The starting design was an antibody Fv modelled against a bacterial DUF86 domain-containing protein, with its two variable domains straddling the end of the target's last helix.

Target sequence: MELLQKLKLLEENISILENIKEHVKLEDITANKRYEWELRYGLFESIQIIIDVSCKVTSYYNLGNPKNYRECIELLGKFNYINASHIKKYISMIGLRNLLIHEYATIDSEKLYDFLNSIDDFKNFIEEIRSNI

Starting design: VH: EVQLQESGPSLVKPSQTLSLTCSVTGDSITNNKRSWIRKFPGNKLEYMGYIRNPRNLYYHPSLKSRISITRDTSKNQYYLQLNSVTTEDTATYYCARASADYWGQGTSVTVSS VL: DIVLTQSPATLSVTPGDSVSLSCRASQSAFSLLHWYQQKSHESPRLLIKYKSTLESGIPSRFSGSGSGTDFTLSINSVETEDFGMYFCQQFWEAPTTFGGGTKLEIK

Predicted starting complex, target first:
């Protein structure tokens, strides 16, 4: 129940991010801080959901004792709850999350807009989790 | 070359227990969820449940009181047990992997006195 | 439970025709819908996974599309080996459910 609610929020975020990718141009992000805030928070929340789900699944199925977010994702790959070939991409999301929180002033609009390419990784995560639970 | 093969009786009497085996080659049964699916006369498919490492079980709510899915990893086999069968359990039974990318050939089971 | 309603129940076509098969969900299944083909005396075969992703080894004349409640399997230029039953399956919400099937037959 709680897991499905989190995945539903991620689906909703993906839909919003897809709309941004389709209708909002880089120059709109540069010119309108409201669009920038939407993109930043959408990416942040989506990544946070993936991390939360990863660690929740690891705990629920007793896959191990992860010390950090990275290990939650690694354990999911080890037990084939996610595709092992996607582990590096999911782990790199932790780095993006940290950039959004700690180095937000140094991310320019072009770089931020490029992170819309992570939408497919968000979709893959949902598909892989639901296929294996 | 993943292969799944169902085996078991083709005829079971009402009120008895249906027991089926899925023998798997080319893949370890601990790698993915391992499912049982049945197809009734008239082409209606029902997802019965799955077993997944470690100790993750799912049963269809309508079957929960009479279904059991187990495994023997040393034989690379998993099993379906369906108690108290009726003629309405007459179907072709399939074992399947994960996202149903591999299905067994199916085994026809008739429940009849 | 998410009920999947497939239509039409039977679709009669001539080889070379392009066709669309419908699967309608009683509530959103998002993208978590698979399409299967089952020919006479064979096991189901996965064609389309996750609404629109073509399974490895499946001809490109097959494609999937749709929204969270209305899904379509399209076959561009039907070939004689395509006749048989087609099923959709959702796995967003337990219990996992299948549609009633569409029979694709030669006209």
């Amino acid at each position: 129940m709680e897991l499905l609610q989190k995945l539903k929020l991620l689906e909703e975020n993906i839909s919003i991010l897809e709309n941004i990718k389709e209708h909002v141009k880089l120059e709109d992000i540069t010119a309108n801080k409201r669009y920038e805030w939407e993109l930043r928070y959408g990416l942040f929340e989506s990544i946070q959901i993936i991390i939360d789900v990863s660690c929740k699944v690891t705990s629920y199925y007793n896959l191990g004792n992860p010390k950090n977010y990275r290990e939650c994702i690694e354990l999911l790959g080890k037990f084939n709850y996610i595709n092992a070939s996607h582990i590096k991409k999911y782990i790199s999301m932790i780095g993006l999350r940290n950039l959004l929180i700690h180095e937000y002033a140094t991310i320019d609009s072009e770089k931020l807009y490029d992170f819309l390419n992570s939408i497919d990784d968000f979709k893959n995560f949902i598909e892989e989790i639901r296929s294996n639970i | 070359e993943v292969q799944l093969q169902e085996s078991g009786p083709s005829l079971v009497k009402p009120s008895q227990t249906l027991s089926l085996t899925c023998s798997v080659t080319g893949d370890s049964i601990t790698n993915n969820k391992r499912s049982w699916i049945r197809k009734f006369p008239g082409n209606k498919l029902e997802y019965m449940g799955y077993i997944r490492n470690p100790r993750n079980l799912y049963y269809h709510p309508s079957l929960k009181s009479r279904i059991s899915i187990t495994r023997d990893t040393s034989k690379n086999q998993y099993y379906l047990q369906l108690n108290s069968v009726t003629t309405e359990d007459t179907a072709t039974y399939y074992c399947a992997r994960a996202s149903a990318d591999y299905w067994g050939q199916g085994t026809s089971v008739t429940v009849s006195s | 439970d998410i009920v999947l309603t497939q239509s039409p129940a039977t679709l009669s076509v001539t080889p070379g025709d392009s066709v669309s098969l419908s699967c309608r969900a009683s509530q959103s299944a998002f993208s978590l819908l698979h399409w299967y083909q089952q020919k006479s005396h064979e096991s189901p075969r996965l064609l389309i996974k996750y609404k629109s992703t073509l399974e490895s080894g499946i001809p490109s004349r097959f494609s999937g599309s749709g929204s969270g409640t209305d899904f379509t399997l399209s076959i561009n230029s039907v070939e004689t080996e395509d006749f048989g039953m087609y099923f959709c399956q959702q796995f967003w919400e337990a219990p996992t459910t299948f549609g009633g099937g569409t029979k694709l037959e030669i006209k």

Numbering runs sequentially along each chain, without an antibody numbering scheme. Binder residues carry the prefix VH or VL, and unprefixed residues belong to the target. All structures and binding effects described here were computed, and none has been tested by experiment.

VL lay across the helical face. VL W92 rested against L4, L7, K8 and E11, with VL F30 beside it at E11. VL L32 covered E127 and R130, VL Y50 lay against E127 and hydrogen-bonded to S131, and the backbones of VL F91 and VL W92 bonded to R130.

VH held the C-terminus and the neighbouring loops. VH K33 bonded to the backbone of S131 and I133, and VH R52 to that of F79 and N80, while VH P54 and VH N56 met L63 and Y61, respectively.

## Trial 1: VL W92A

VL W92A, in CDR-L3, was predicted to diminish binding sharply. The tryptophan had spread over L4, L7, K8 and E11 while its backbone bonded to R130. With alanine, the binder could not be placed reliably, so there were no new contacts to interpret. A methyl group presumably could not replace an indole covering leucines and the aliphatic stems of charged residues. The starting design remained the running best.

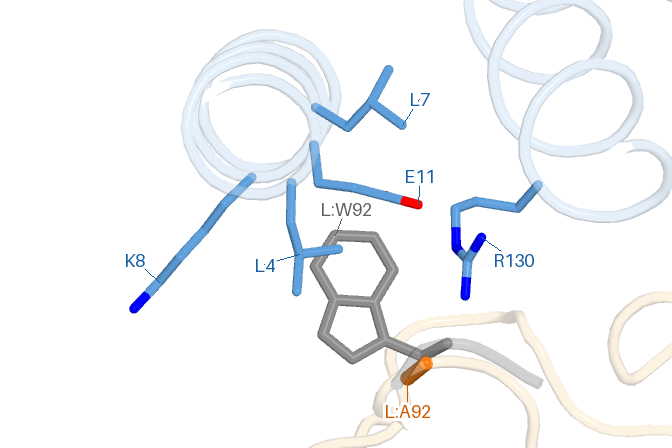
VL W92A laid onto the earlier design's pose near L4, L7, K8, E11 and R130, with the old side chain gray, the new one orange and target residues blue. The close-ups each come from a single predicted structure, whose polar contacts are dashed; the discussion ignores those that don't recur across predictions.

## Trial 2: VL A94K

With VL A94K, also in CDR-L3, the modelled interaction got stronger. The alanine had only grazed R130, and the lysine grazed both R130 and I133. Elsewhere, VH R55 settled against Y61 and VH N56 bonded to the backbone of N132. The lysine may have been attracted to the end of the target chain despite the nearby arginine, but its own contacts were too faint to establish that. The mutation joined the running best.

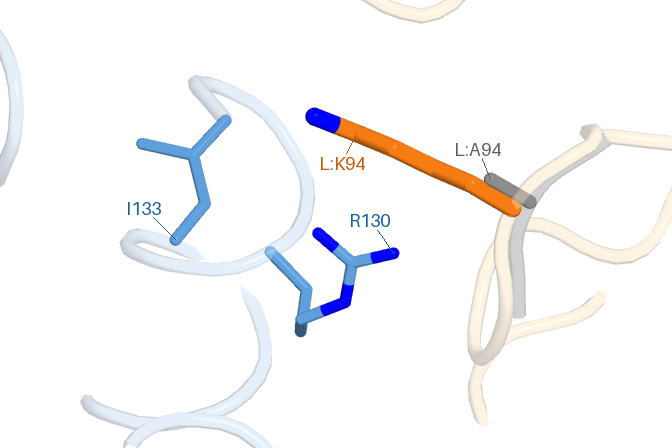
VL A94K beside target residues R130 and I133.

## Trial 3: VH R52N, VL S31A and VL W92Y

Combining VH R52N, VL S31A and VL W92Y weakened the modelled interaction. VH N52 bonded to the backbone of N132 but gave up the arginine's hold on F79, N80 and Y81. VL Y92 made hydrogen bonds to E11 and R130 while leaving L4, L7 and K8 uncovered. VL position 31, already marginal, lost its light touch on E11. Shorter reach in VH and lost nonpolar cover in VL were both plausible costs, though the trial could not separate them. None was kept.

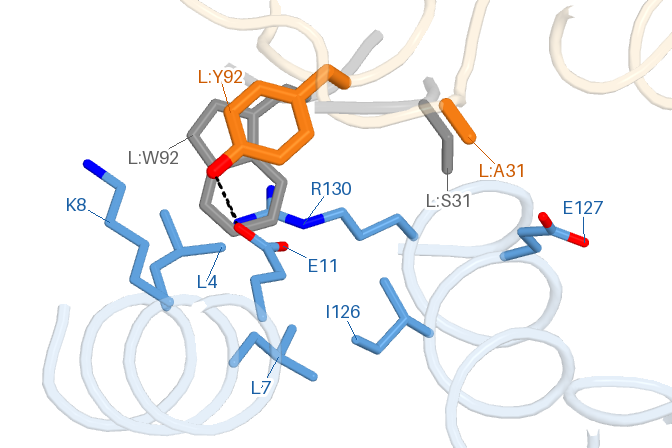
VL W92Y and VL S31A, with target residues including L4, L7, K8, E11 and R130.

## Trial 4: VL K51A

Predicted binding fell with VL K51A, in CDR-L2. Neither lysine nor alanine made a lasting contact with the target, and the one loss was in the other chain, between VH R55 and Y61. The contacts did not explain this result, and the lysine stayed.

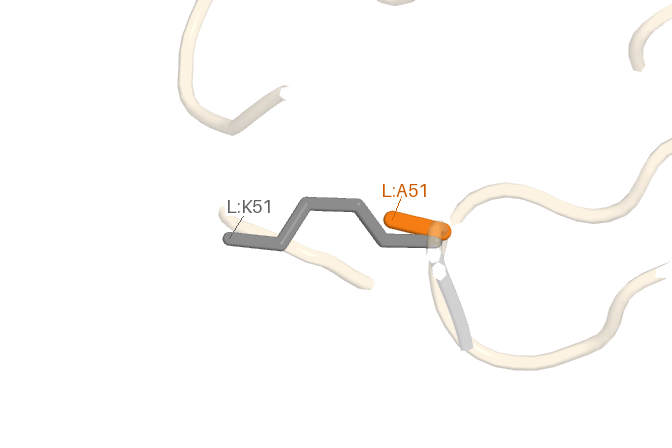
VL K51A, with no target residue close enough to be drawn.

## Trial 5: VH R52K

The CDR-H2 mutation VH R52K was predicted to boost binding. Lysine did what arginine had done, bonding to the backbone of F79 and N80 and lying against Y81 and N132. Nearby, VH N31 traded its backbone bond to N80 for a bond to the backbone of K78 and contact with F79, while VL W92 closed against R130.

Both long, basic side chains could reach the backbone carbonyls, but the smaller tip of lysine may have let the surrounding loops seat better. It was carried forward alongside VL A94K.

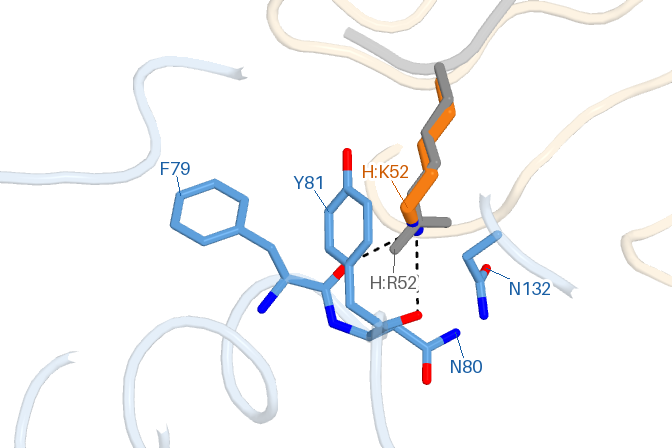
VH R52K among target residues F79, N80, Y81 and N132.

## Trial 6: VL F30L

The modelled interaction became much weaker with VL F30L, in CDR-L1. Leucine still lay against E11, and VL S31 gained a hydrogen bond to it. However, VL K94, now bonded to the backbone of I133, came close to the like charge of R130. Across the interface, VH P54 left L63 and F79, and VH N31 lost its bond to K78. The flat phenyl ring may have helped set the angle of the whole Fv, and it was retained.

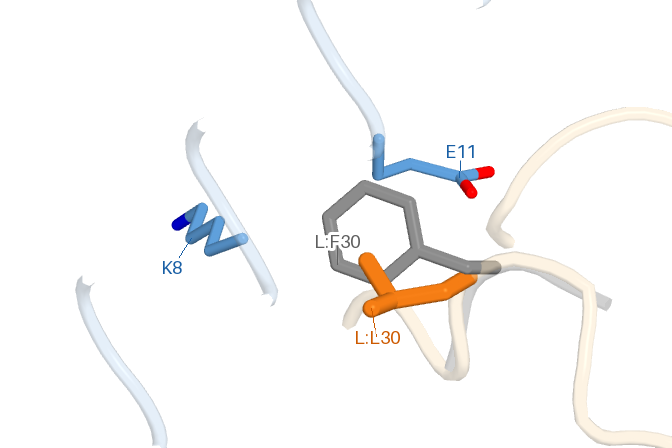
VL F30L next to target residues K8 and E11.

## Trial 7: VH D101Y

VH D101Y, in CDR-H3, diminished predicted binding. This position had no persistent target contact before or after, although VL W92 lost its side-chain contact with R130. An indirect effect on the short loop or on domain pairing was possible, but the contacts offered no clear cause. The running best kept its aspartate.

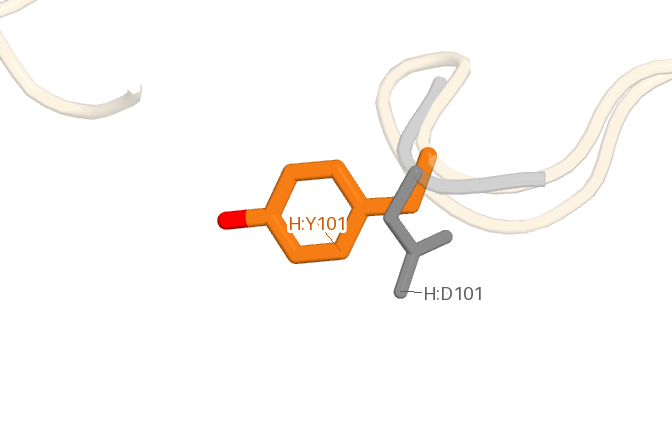
VH D101Y, with no target residue within drawing range.

## Trial 8: VL F30Y

For VL F30Y, the prediction was a large drop in binding. Tyrosine kept the contact with E11 and extended to K8, but VL K94 again approached R130. VH N31 lost K78 and F79, and VH K52 lost N132. Since both leucine and tyrosine fared badly, neither hydrophobicity nor aromaticity alone seemed sufficient. This site apparently suited the particular shape of phenylalanine, which stayed.

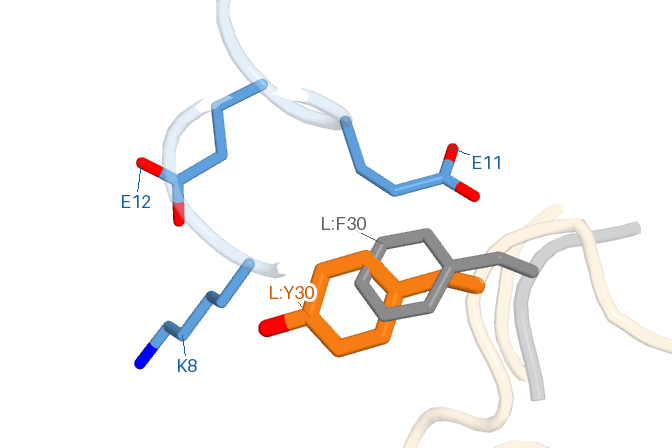
VL F30Y with target residues K8, E11 and E12.

## Trial 9: VH N32H

VH N32H, in CDR-H1, left the modelled interaction essentially unchanged. The asparagine had brushed N80, whereas histidine made no sustained contact. VH N31 exchanged its contacts with K78 and F79 for a backbone bond to N80. That exchange evidently could occur at little cost, so losing those contacts need not by itself explain a weaker design. The running best did not change.

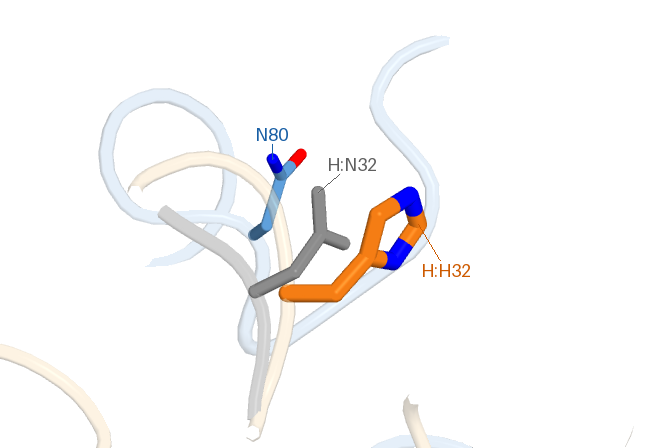
VH N32H near target residue N80.

## Trial 10: VH N32H, VL L32V and VL T96H

Together, VH N32H, VL L32V and VL T96H were predicted to diminish binding. VH H32 only skimmed N80, and VL position 96 stayed clear of the target with either side chain. VL V32 kept the leucine's contact with E127 but lost R130, as did the backbone of VL F91. Because VH N32H alone had been neutral, suspicion fell on the VL mutations. The shorter valine was the more visible candidate, though it was not isolated. The set was dropped.

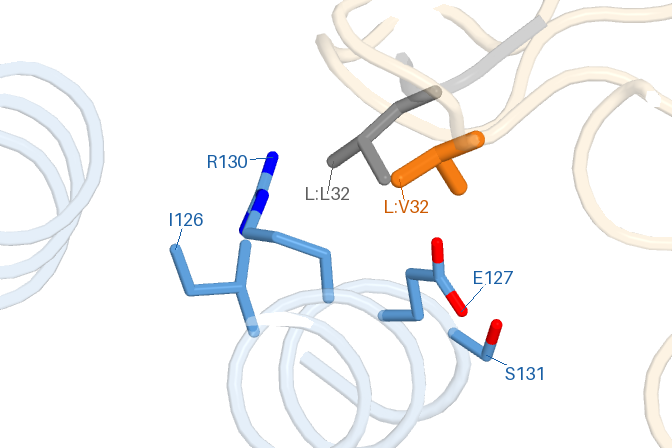
VL L32V facing target residues I126, E127, R130 and S131.

## Trial 11: VH K52R, VH P54R and VL L32Y

The modelled interaction got far weaker with VH K52R, VH P54R and VL L32Y. The restored arginine kept the lysine's contacts and added a hydrogen bond to N132. VL Y32 retained E127 and R130, reached I126 and bonded to E11. VH R54, however, lost the proline's contacts with L63 and F79 and found no replacement.

Putting a flexible, charged residue where a compact ring had met a hydrophobic patch was a plausible cost. The trial also reversed the favourable VH R52K, and the bulk of tyrosine may have mattered too. All were discarded.

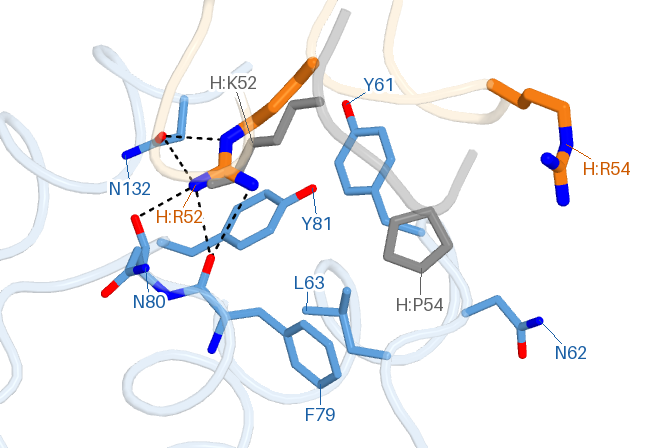
VH K52R and VH P54R, with target residues including L63, F79, N80, Y81 and N132.

## Trial 12: VH R55H

VH R55H, in CDR-H2, caused a steep fall in predicted binding. In the running best, the arginine lay against N62, whereas histidine merely brushed Y61. The adjacent VH P54 lost L63, and VH N31 lost K78 and F79. A short, rigid ring may have been unable to follow the target loop as arginine did, unsettling its neighbours. Arginine was retained.

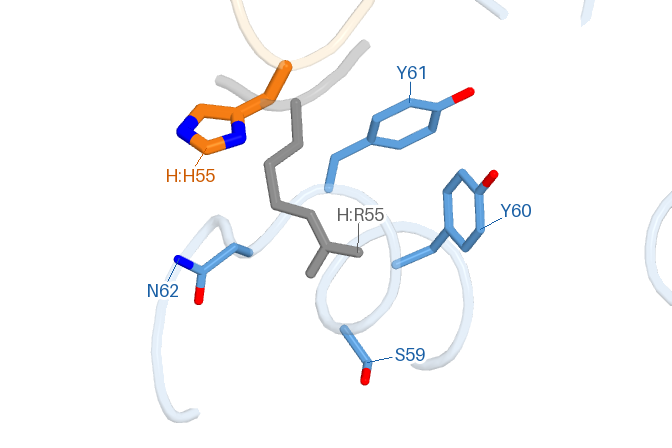
VH R55H alongside target residues S59, Y60, Y61 and N62.

## Trial 13: VH N56T

Binding was predicted to diminish greatly with VH N56T, also in CDR-H2. Threonine preserved the contact with Y61 and the hydrogen bond to Y81, but lost the bond to the backbone of N132. VL W92 also came away from the R130 side chain. The asparagine amide had linked Y81 to the end of the last helix, a span that a single hydroxyl on a shorter, branched side chain probably could not cover. The mutation was not kept.

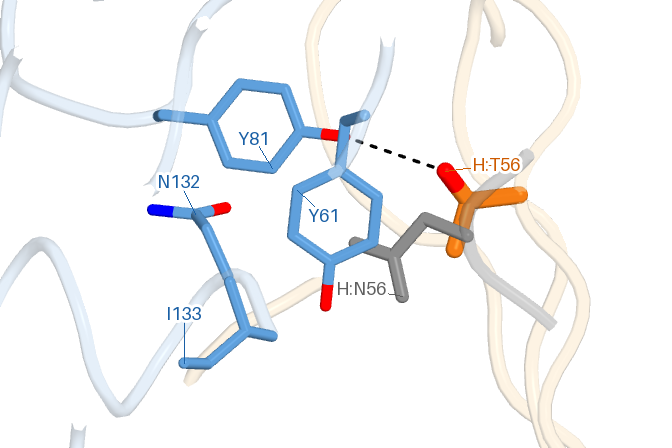
VH N56T among target residues Y61, Y81, N132 and I133.

## Trial 14: VH K33R, VH N56R and VL Y50W

The combination of VH K33R, VH N56R and VL Y50W made the modelled interaction much weaker. The binder shifted on the target. VH R33 still bonded to the backbone of S131, but VH R56 kept only Y61, losing the bonds to Y81 and N132. VL W50 left the tyrosine's site at E127 and S131 for E11, I14, K123 and I126, and VH K52 lost its bond to N80. Three larger side chains may have been too much for the original pose, with no way to assign individual blame. The running best stood.

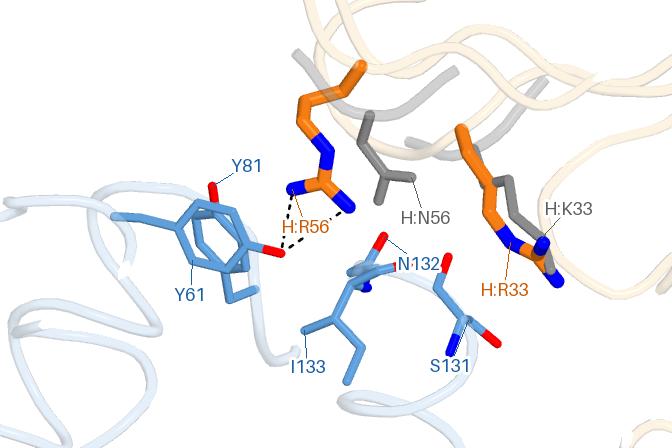
VH N56R and VH K33R near Y61, Y81, S131, N132 and I133, with the old binder laid onto the new pose.

## Trial 15: VH R55A

With VH R55A, the modelled interaction weakened. Alanine rested against Y61 instead of N62, and VH N53 gained a bond to Y81, but VH P54 lost both L63 and F79. The penalty was smaller than with histidine. Both replacements gave up N62 and disturbed the proline, suggesting that arginine helped seat this loop and that an ill-fitting ring cost more than a small side chain. Arginine stayed.

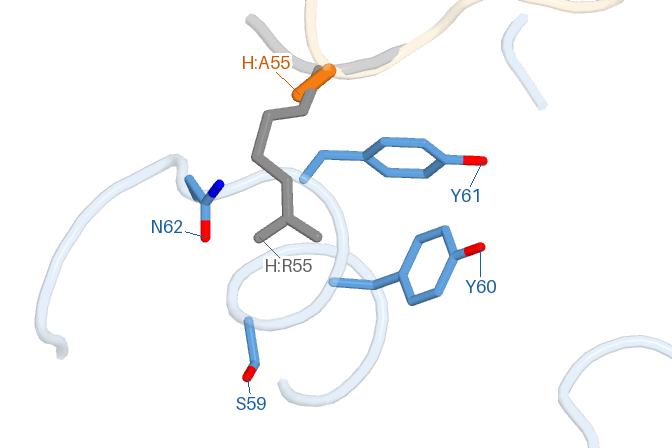
VH R55A beside target residues S59, Y60, Y61 and N62.

## Trial 16: VH N32H, VH R34L and VL Y50Q

VH N32H, VH R34L and VL Y50Q were together predicted to boost binding. VH H32 only grazed N80, and VH position 34 had no stable target contact either way. VL Q50 kept the tyrosine's contact with E127 and gave up its bond to S131, instead lying against K123 and bonding to its backbone. VH S99 took up S131, and VL F30 reached K8. These gains came despite VL F91 losing its backbone bond to R130 and VL W92 losing side-chain contact with L4 and R130.

The slimmer glutamine may have suited this polar helix face, or leucine may have improved the fit within the Fv. VH N32H had been neutral alone, but neither of the others was isolated. All three entered the running best.

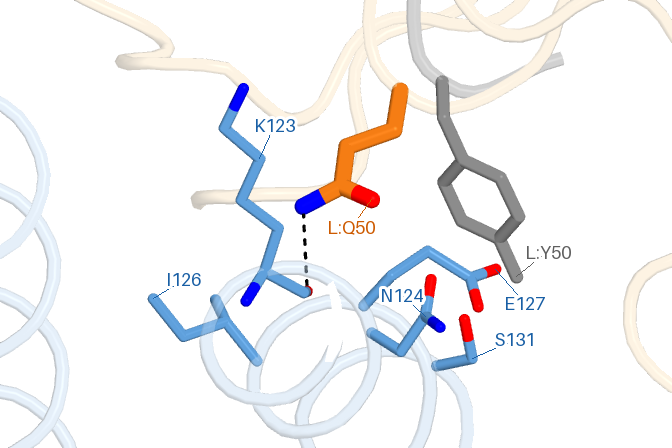
VL Y50Q with target residues K123, N124, I126, E127 and S131.

## Trial 17: VL L32I

Predicted binding dropped sharply with VL L32I, in CDR-L1. Leucine had by now covered I126, E127 and R130, whereas isoleucine met only I126. VL H34 also lost E127, and a new bond from VH S99 to that residue evidently did not compensate. Since the two side chains are isomers, shape was the likely cause. Branching next to the backbone seemed to limit reach across the helix, consistent with valine's loss of R130 in trial 10. Leucine was retained.

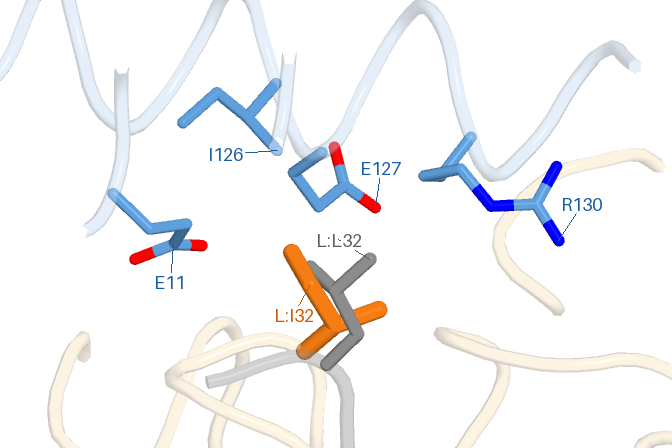
VL L32I near target residues E11, I126, E127 and R130.

## The final design

The overall best came from trial 16 and carried VH N32H, VH R34L, VH R52K, VL Y50Q and VL A94K. Its modelled interaction was much stronger than that of the starting design, and its interface was predicted with confidence.

Final design: VH: EVQLQESGPSLVKPSQTLSLTCSVTGDSITNHKLSWIRKFPGNKLEYMGYIKNPRNLYYHPSLKSRISITRDTSKNQYYLQLNSVTTEDTATYYCARASADYWGQGTSVTVSS VL: DIVLTQSPATLSVTPGDSVSLSCRASQSAFSLLHWYQQKSHESPRLLIKQKSTLESGIPSRFSGSGSGTDFTLSINSVETEDFGMYFCQQFWEKPTTFGGGTKLEIK

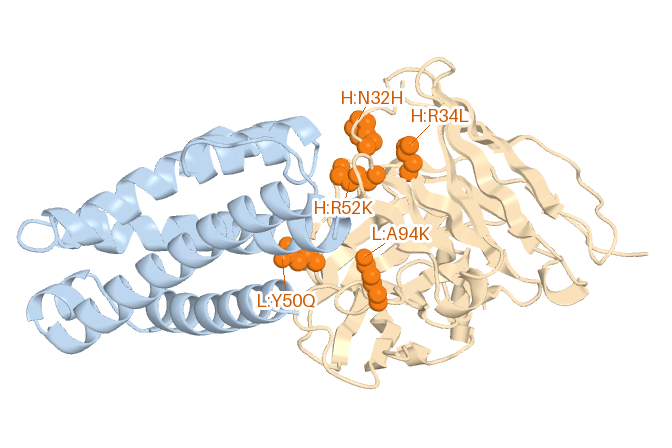
The whole final complex, with the target pale blue, the binder pale orange and the side chains that differ from the start shown as orange spheres.

## What this target wants from a binder

On the helical face, the predictions favoured closely shaped nonpolar side chains: tryptophan at VL 92 over L7 and K8, phenylalanine at VL 30 against K8 and E11, and leucine at VL 32 across I126, E127 and R130. Glutamine at VL 50, against K123 and E127, was favoured as part of a combination. Lysine at VL 94 was preferred to alanine and ended up bonded to I133, despite the nearby charge of R130.

Around the loops and C-terminus, the predictions favoured hydrogen-bond donors able to reach exposed backbone: lysine at VH 52 for F79 and N80, and asparagine at VH 56 bridging N132 and Y81. Arginine was preferred at VH 55. The best design also kept VH K33 at S131 and VH P54 against L63 and F79, although neither was tested alone.

The predictions argued against shrinking VL W92, placing beta-branched residues at VL 32 or VH 56, making even conservative swaps at VL F30, and enlarging several interface residues at once. They also disfavoured the replacements tried at VL K51 and VH D101, so a residue without target contacts was not necessarily free to change.